Substitutions in a nanobody against a MerR regulator

The surface this nanobody covers is made of two helical stretches and the loops beside them, with both hydrophobic and polar side chains. It belongs to a DNA-binding MerR transcriptional regulator from Actinomycetota. All structures and outcomes here are computed, and none has been checked by experiment.

Target sequence: MSPLPFDDPAAPLYSVGQVAGMLAVQPAFLRRLDTHAVVSPARSDGGQRRYSRHQVEQLQQVCALVDEGVTLPGVRHVLGLRARVAELEAEVARLRRR

Starting nanobody: QVQLQESGGGLVQAGGSLRLSCAASGTTFIPIIMGWYRQAPGKEREFVATIFSNGYAKYADSVKGRFTISRDNAKNTVYLQMNSLKPEDTAVYYCAVLDPRGRSGVYWGQGTQVTVSS

Folding the sequences together gives this model.
Amino acid sequence: MSPLPFDDPAAPLYSVGQVAGMLAVQPAFLRRLDTHAVVSPARSDGGQRRYSRHQVEQLQQVCALVDEGVTLPGVRHVLGLRARVAELEAEVARLRRR
Amino acid sequence: QVQLQESGGGLVQAGGSLRLSCAASGTTFIPIIMGWYRQAPGKEREFVATIFSNGYAKYADSVKGRFTISRDNAKNTVYLQMNSLKPEDTAVYYCAVLDPRGRSGVYWGQGTQVTVSS
């Protein structure tokens, strides 16, 4: 059975307003994250930002790091490093199955 | 379609405690964010607390240290333990869920009344 489109964690589902409201942040903060390439959502046909489930999970990390006092450039570096670690862990797992 | 059922509201004296519950059904995913908001008469709805599926929680400054949000992913249920209640906590408390289904993405409960007497 093929997964439904809304099962896809990369599918762009959530508006800025919905995400900002649930995270109790200003929409301008989410736009700043996009401008600084920390989290860059897709755009709808009308040009509206749409966040995926995966991107909302990234926003969780952003909020936690900002609460700890990390600057936005620091947050970008942490997210990049975490992504790289995940890639390397997947490669190690692949090699160990050989 | 997501359905939310809230419970646990009521009348309590200042300094007392209540525990709110909200069960979410009709979703095939564990909701990534669940939370609580409240609205007192004549005021705008305000944020109380949210919790991510991994357990990370955020709180409004006005409730930090007194309220604890938690969730049970197996039951898709979110809880709000409210301790040291004050009269200013009197409000209708609404459960909210950020769900990947549907165009709204956010579903709201009908609310449960919490009244804190002095």

Numbering runs sequentially along each chain and follows no antibody scheme. Each round makes substitutions in the incumbent, the best nanobody so far, and is compared with it. CDR1, CDR2 and CDR3 are the nanobody's binding loops.

Q: What happens with Ile32Val and Ile33Leu, both in CDR1?

A: The design is predicted to bind better and becomes the incumbent. Val32 keeps isoleucine's contacts with target Arg53 and Val56 and adds Tyr14, while Leu33 still lies against target Met22, Leu23 and Val56. Nearby, binder Thr50 gains a hydrogen bond to the target's Met22 backbone, and binder Phe52 reaches Val56. The reshaped side chains may seat better on this hydrophobic patch, though neither can be credited alone.

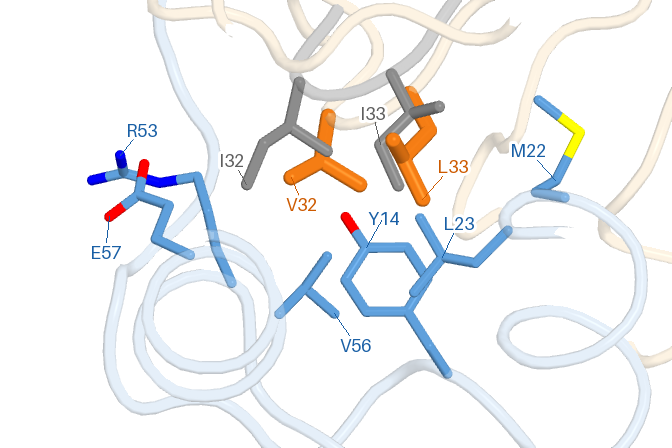
Ile32Val and Ile33Leu near target Tyr14, Met22, Leu23, Arg53 and Val56, with old side chains gray, new ones orange and target residues blue. The close-ups each come from a single predicted structure, whose polar contacts are dashed; the description keeps to bonds found in a majority of the models.

Q: How does Asn54Ser in CDR2 fare together with Leu98Met in CDR3?

A: The pair ranks about the same, so the incumbent stays. Serine preserves asparagine's hydrogen bond to target Gln60. Flexible methionine keeps leucine's contacts with target Tyr14, Gln18 and Met22 and extends to Val19 and Val56. Binder Tyr37 gains a hydrogen bond to the Met22 backbone, while binder Phe52 loses Val56. The added contacts bring no net gain.

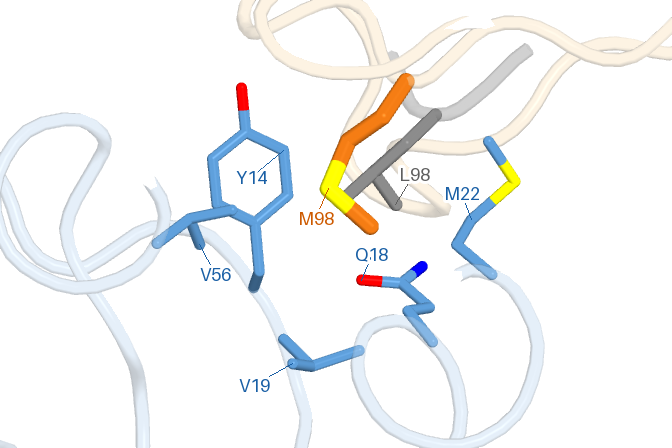
Leu98Met among target Tyr14, Gln18, Val19, Met22 and Val56.

Q: What do Gly102Asn and Gly105Tyr do in CDR3?

A: The design is much less likely to bind, by the model. Both glycines only graze target Gln18, and the variant cannot be placed reliably on the target. Glycine allows backbone angles that other residues resist, so one or both may be needed to shape the loop.

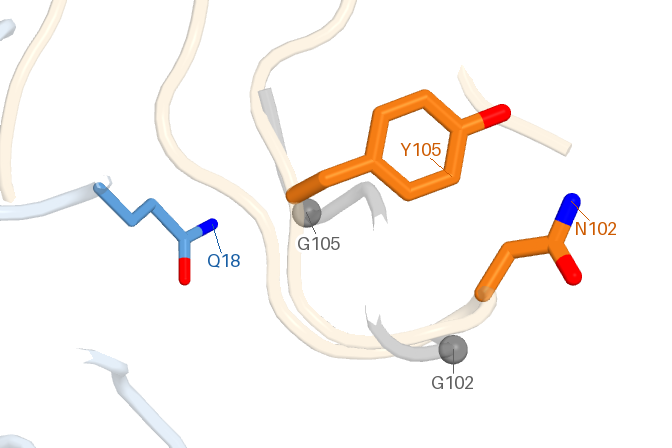
Gly102Asn and Gly105Tyr beside target Gln18.

Q: What about Thr50Ile in CDR2 with Ala96Trp in CDR3?

A: This variant ranks far worse. In the incumbent, Thr50 hydrogen-bonds to the target's Met22 backbone and touches Leu23, while Ala96 sits against Met22. No dependable complex emerges for the variant. Isoleucine has no hydroxyl for that bond, and tryptophan may crowd Met22, so either could be responsible.

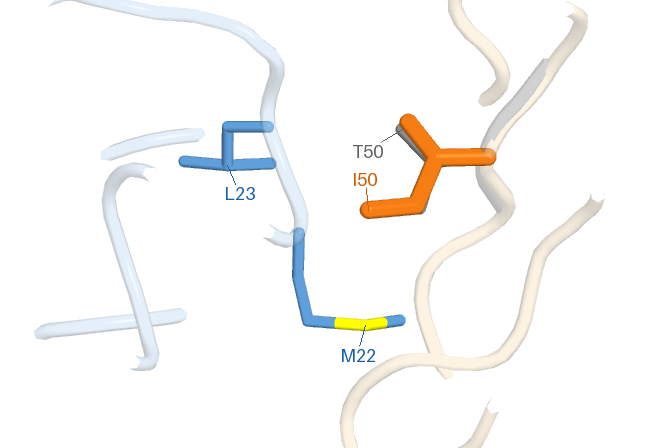
Thr50Ile overlaid on the incumbent's pose, near target Met22 and Leu23.

Q: How do Asn54Leu in CDR2 and Ala96Leu in CDR3 compare?

A: Predicted binding is far worse. The variant's position on the target is uncertain. Leucine cannot make Asn54's hydrogen bond to target Gln60, and at 96 it adds bulk where alanine already meets target Met22. Both larger residues at 96 accompany a steep drop, which suggests limited room, but neither is tested alone.

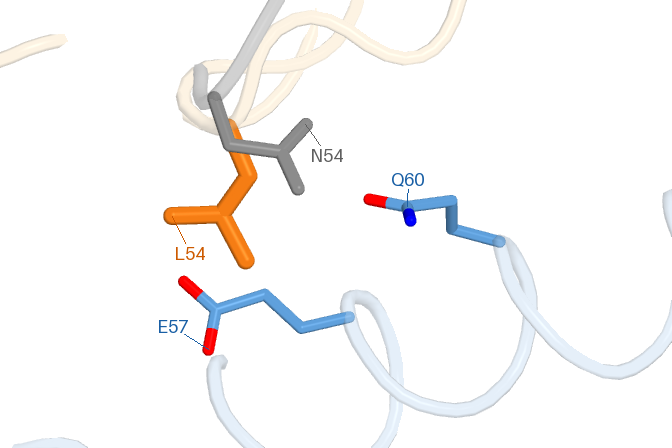
Asn54Leu overlaid on the incumbent's pose, near target Glu57 and Gln60.

Q: What does Phe52Leu do in CDR2?

A: It is expected to hurt greatly. Phenylalanine spans target Leu23, Val56 and Gln60, whereas leucine touches Glu57 and Gln60 and loses the hydrophobic partners. The broad ring seems to bridge the target's helices in a way that leucine cannot.

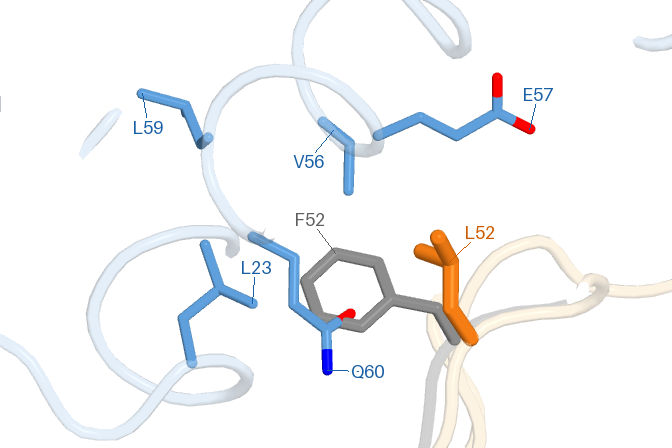
Phe52Leu among target Leu23, Val56, Glu57, Leu59 and Gln60.

Q: How does Lys58Arg in CDR2 turn out?

A: Predicted binding is essentially unchanged, and the incumbent stays. Arginine keeps lysine's hydrogen bond to the target's Leu23 backbone, touches Cys63 and forms a salt bridge with Asp67, while binder Phe52 loses target Val56. A salt bridge at the edge of an interface competes with water, which may be why it adds so little.

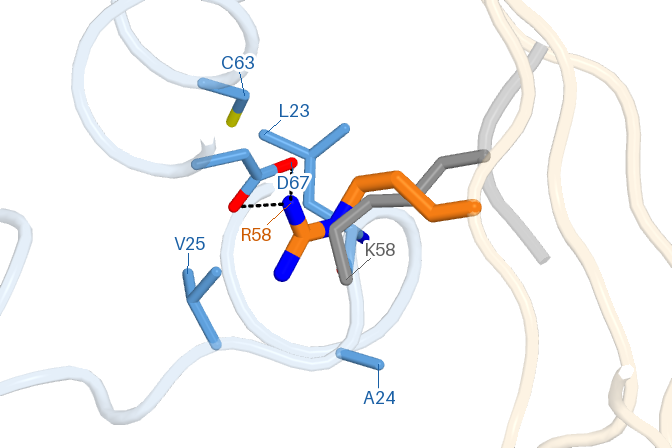
Lys58Arg near target Leu23, Cys63 and Asp67.

Q: What follows from Ser53Tyr in CDR2?

A: The design ranks worse. Serine only brushes target Phe6 and Glu57, while tyrosine rests against Glu57. Covering a charged side chain with a ring may cost more than it returns, though the contacts do not settle the cause.

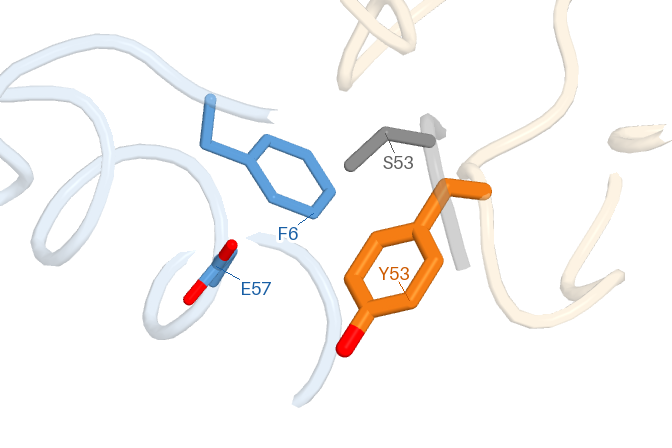
Ser53Tyr beside target Phe6 and Glu57.

Q: What is the effect of Phe52Tyr with Asn54Asp, both in CDR2?

A: The pair is predicted to bind far worse. The variant finds no trustworthy fit. Tyrosine adds a hydroxyl to the ring that meets target Leu23, Val56 and Gln60. Aspartate turns Gln60's hydrogen-bond partner negative, close to target Glu57. A buried hydroxyl and charge repulsion are both plausible causes.

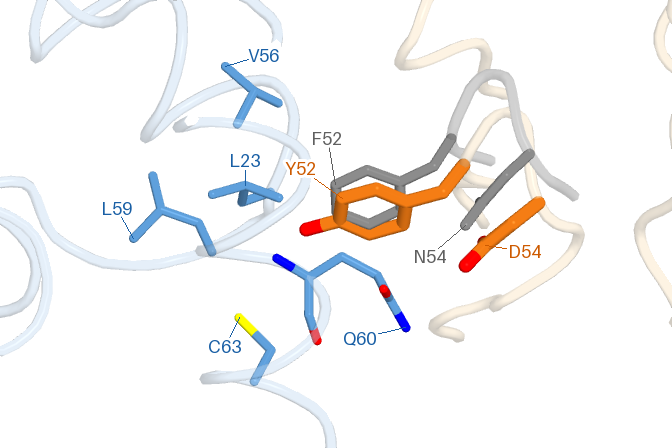
Phe52Tyr and Asn54Asp near target Leu23, Val56, Leu59, Gln60 and Cys63.

Q: How does Val32Trp in CDR1 fare?

A: By the model, binding becomes much less likely. Valine nestles among target Tyr14, Arg53 and Val56, and with tryptophan no credible arrangement is found. A site that accepts isoleucine and valine is probably too tight for a double ring.

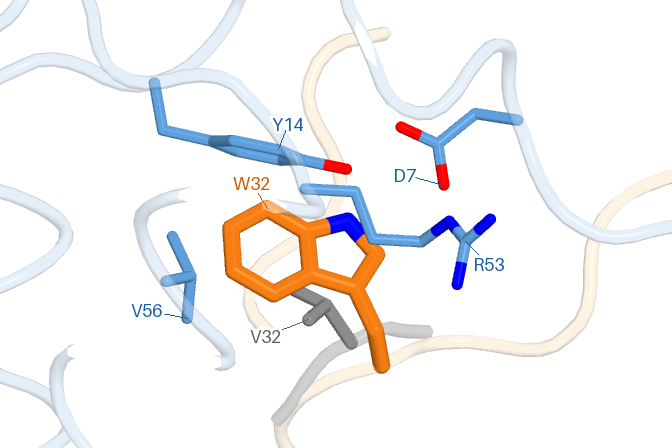
Val32Trp overlaid on the incumbent's pose, among target Asp7, Tyr14, Arg53 and Val56.

Q: What does Ile30Ser do in CDR1?

A: It ranks level with the incumbent and is not kept. Isoleucine lies along target Leu4, Pro5 and Phe6, with a backbone-to-backbone hydrogen bond to Pro5. Serine gives these up and merely skims target Arg53, and binder Phe52 loses Val56. Ile30's hold on the target's N-terminal loop therefore appears dispensable.

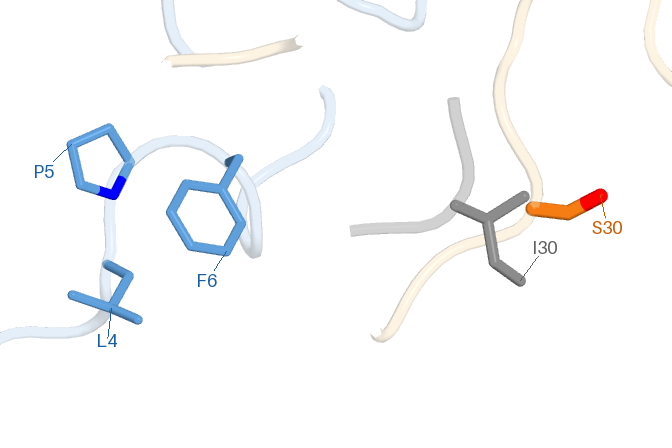
Ile30Ser beside target Leu4, Pro5 and Phe6.

Q: What comes of Gly35Trp in CDR1 with Phe52Trp in CDR2?

A: The design ranks far worse. Gly35 just reaches target Met22, and Phe52 already fits against Leu23, Val56 and Gln60. With both enlarged, the placement is unreliable. Crowding at either site could explain it.

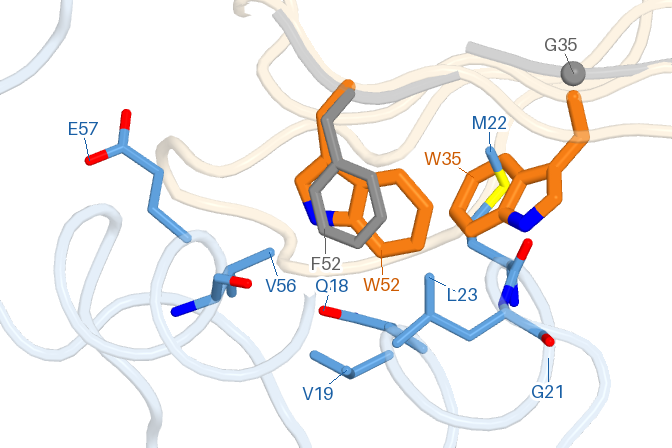
Gly35Trp and Phe52Trp overlaid on the incumbent's pose, near target Met22, Leu23 and Val56.

Q: And Gly35Gln alone?

A: It is expected to hurt severely. Glycine's faint contact with target Met22 gives way to a complex that cannot be modelled with confidence. This isolates position 35, where the absence of a side chain probably leaves room for Met22.

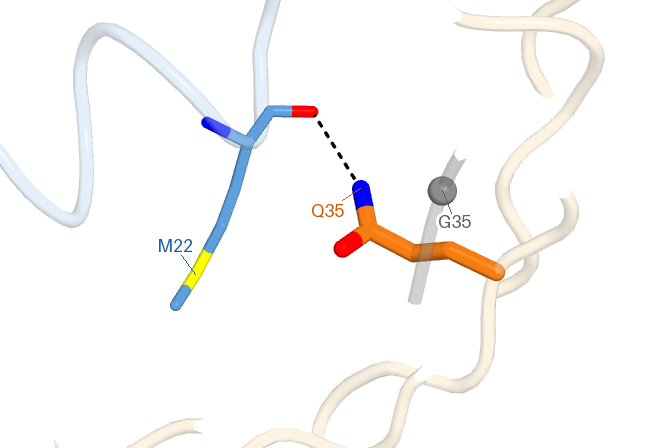
Gly35Gln next to target Met22.

Q: What happens with Thr27Tyr and Gly35Phe, both in CDR1?

A: The variant is predicted to bind far worse. Thr27 grazes target Leu4, and tyrosine finds no lasting partner. Phe35 does press against target Met22, but binder Ala96 loses that residue and Thr50 loses its hydrogen bond to it. New contacts from binder Phe29 to target Arg53 and binder Leu98 to target Val56 do not compensate. Phe35 probably wedges its neighbors away from Met22, although Tyr27 may contribute to the drop.

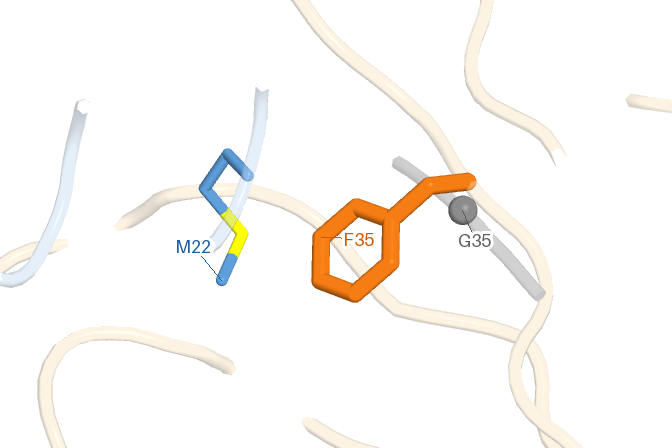
Gly35Phe next to target Met22.

Q: How does Leu98Phe in CDR3 compare?

A: It ranks far worse. Leucine touches target Tyr14, Gln18 and Met22, while phenylalanine keeps only Met22 and the nanobody shifts. Binder Leu33 loses target Leu23 and Val56, and framework Tyr37 loses its hydrogen bond to the target's Gly21 backbone. A rigid ring seems unable to fit where leucine and methionine can.

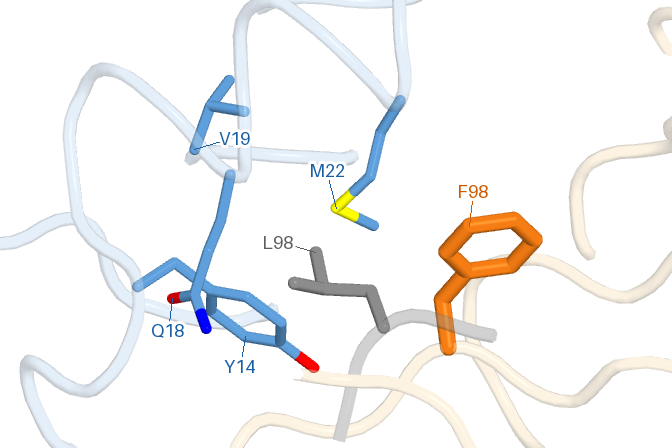
Leu98Phe among target Tyr14, Gln18, Val19 and Met22.

Q: What does Thr50Gly do in CDR2?

A: The design is far less likely to bind, by the model. Threonine's hydrogen bond to the target's Met22 backbone and its contact with Leu23 both vanish, and glycine makes no consistent contact. Threonine appears to suit this spot by offering both a hydroxyl and a methyl group.

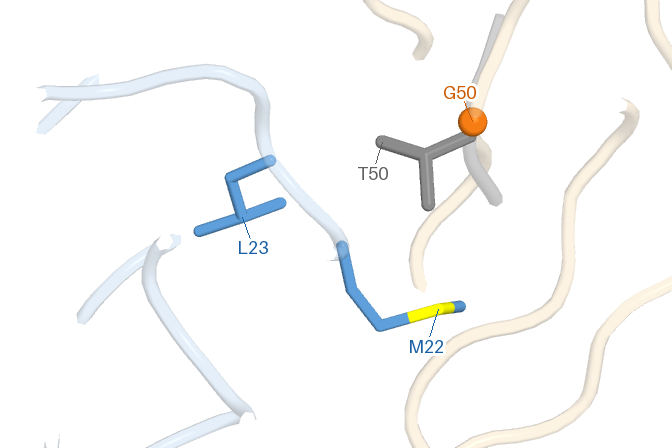
Thr50Gly beside target Met22 and Leu23.

Q: What about Leu33Phe in CDR1 with Pro100Ser in CDR3?

A: Together they are expected to hurt a great deal. In the incumbent, Leu33 meets target Met22, Leu23 and Val56, and Pro100 rests on target Leu13 and Tyr14. The variant has no convincing docked position. Phenylalanine may overfill its site, or serine may loosen the loop and remove hydrophobic contact.

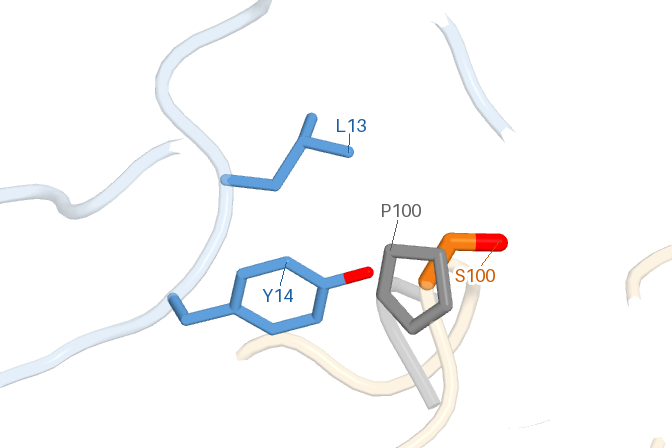
Pro100Ser overlaid on the incumbent's pose, near target Leu13 and Tyr14.

Q: How does Asp99Thr in CDR3 turn out?

A: It is predicted to bind better and becomes the incumbent. Both residues only brush target Tyr14, but neighboring Pro100 now reaches target Asp7. Removing a negative charge may let the loop approach that acidic residue, so the benefit looks indirect.

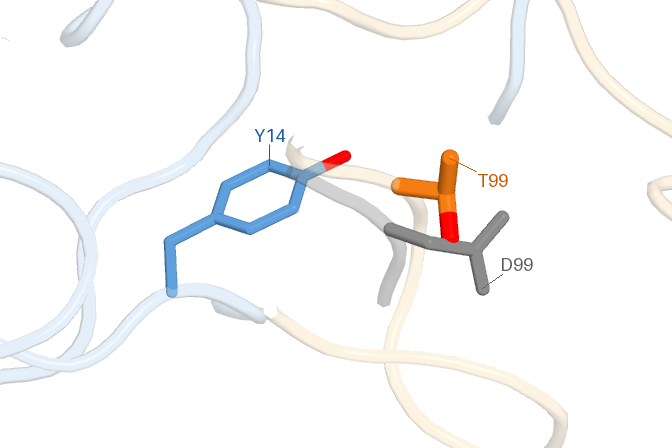
Asp99Thr beside target Tyr14.

Q: What follows from Val32Asn in CDR1 with Val106Ser in CDR3?

A: The design ranks far worse. Val32 meets target Tyr14, Arg53 and Val56, and Val106 covers target Gln18 and Met22. With both made polar, the model cannot settle on a complex. Lost hydrophobic contact is the likely cause, but the share of each site is unknown.

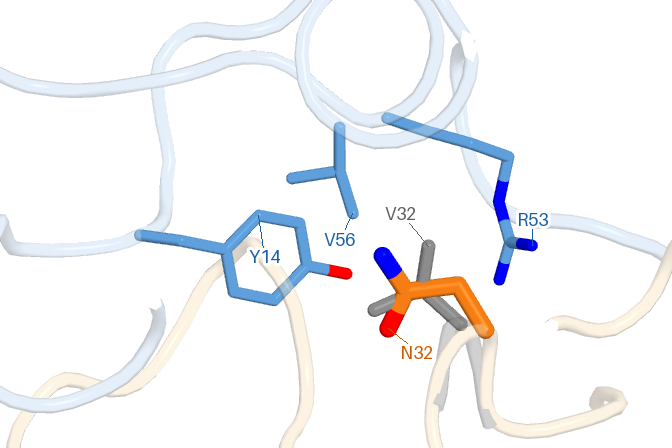
Val32Asn overlaid on the incumbent's pose, among target Tyr14, Arg53 and Val56.

The best design overall carries Ile32Val, Ile33Leu and Asp99Thr. It ranks far better than the start, and its interface is predicted with confidence.

Final nanobody: QVQLQESGGGLVQAGGSLRLSCAASGTTFIPVLMGWYRQAPGKEREFVATIFSNGYAKYADSVKGRFTISRDNAKNTVYLQMNSLKPEDTAVYYCAVLTPRGRSGVYWGQGTQVTVSS

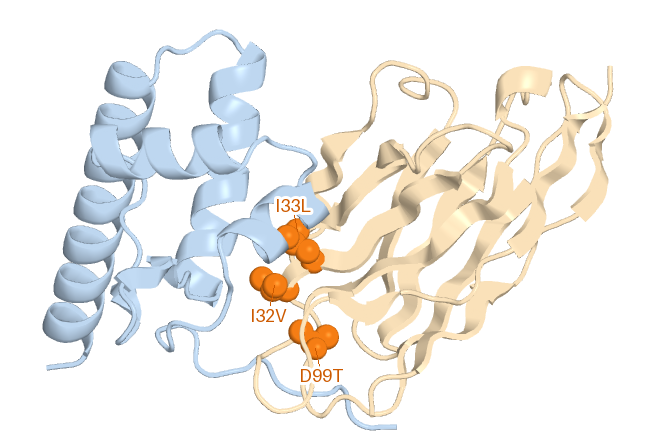
The final complex, with the target pale blue, the binder pale orange and side chains that differ from the start as orange spheres.

For this target, the predictions favor a close hydrophobic fit around its Met22, Leu23 and Val56, extending to Tyr14 and Gln60. On the binder, that means modest aliphatic side chains at 32, 33 and 98, phenylalanine at 52, threonine at 50 and glycine at 35. Neutral threonine is preferred to aspartate at 99, and asparagine or serine at 54 can hydrogen-bond to target Gln60. Ala96, Pro100, Gly102, Gly105 and Val106 are best left in place, though each is changed only as part of a pair. Positions 30 and 58 tolerate the alternatives tried.

The predictions argue against rings at 32, 53 and 98, added bulk at 35, and loss of Phe52's ring or Thr50's side chain. They favor side chains that fit the available space, and an extra contact counts for little if it displaces those around the target's Met22.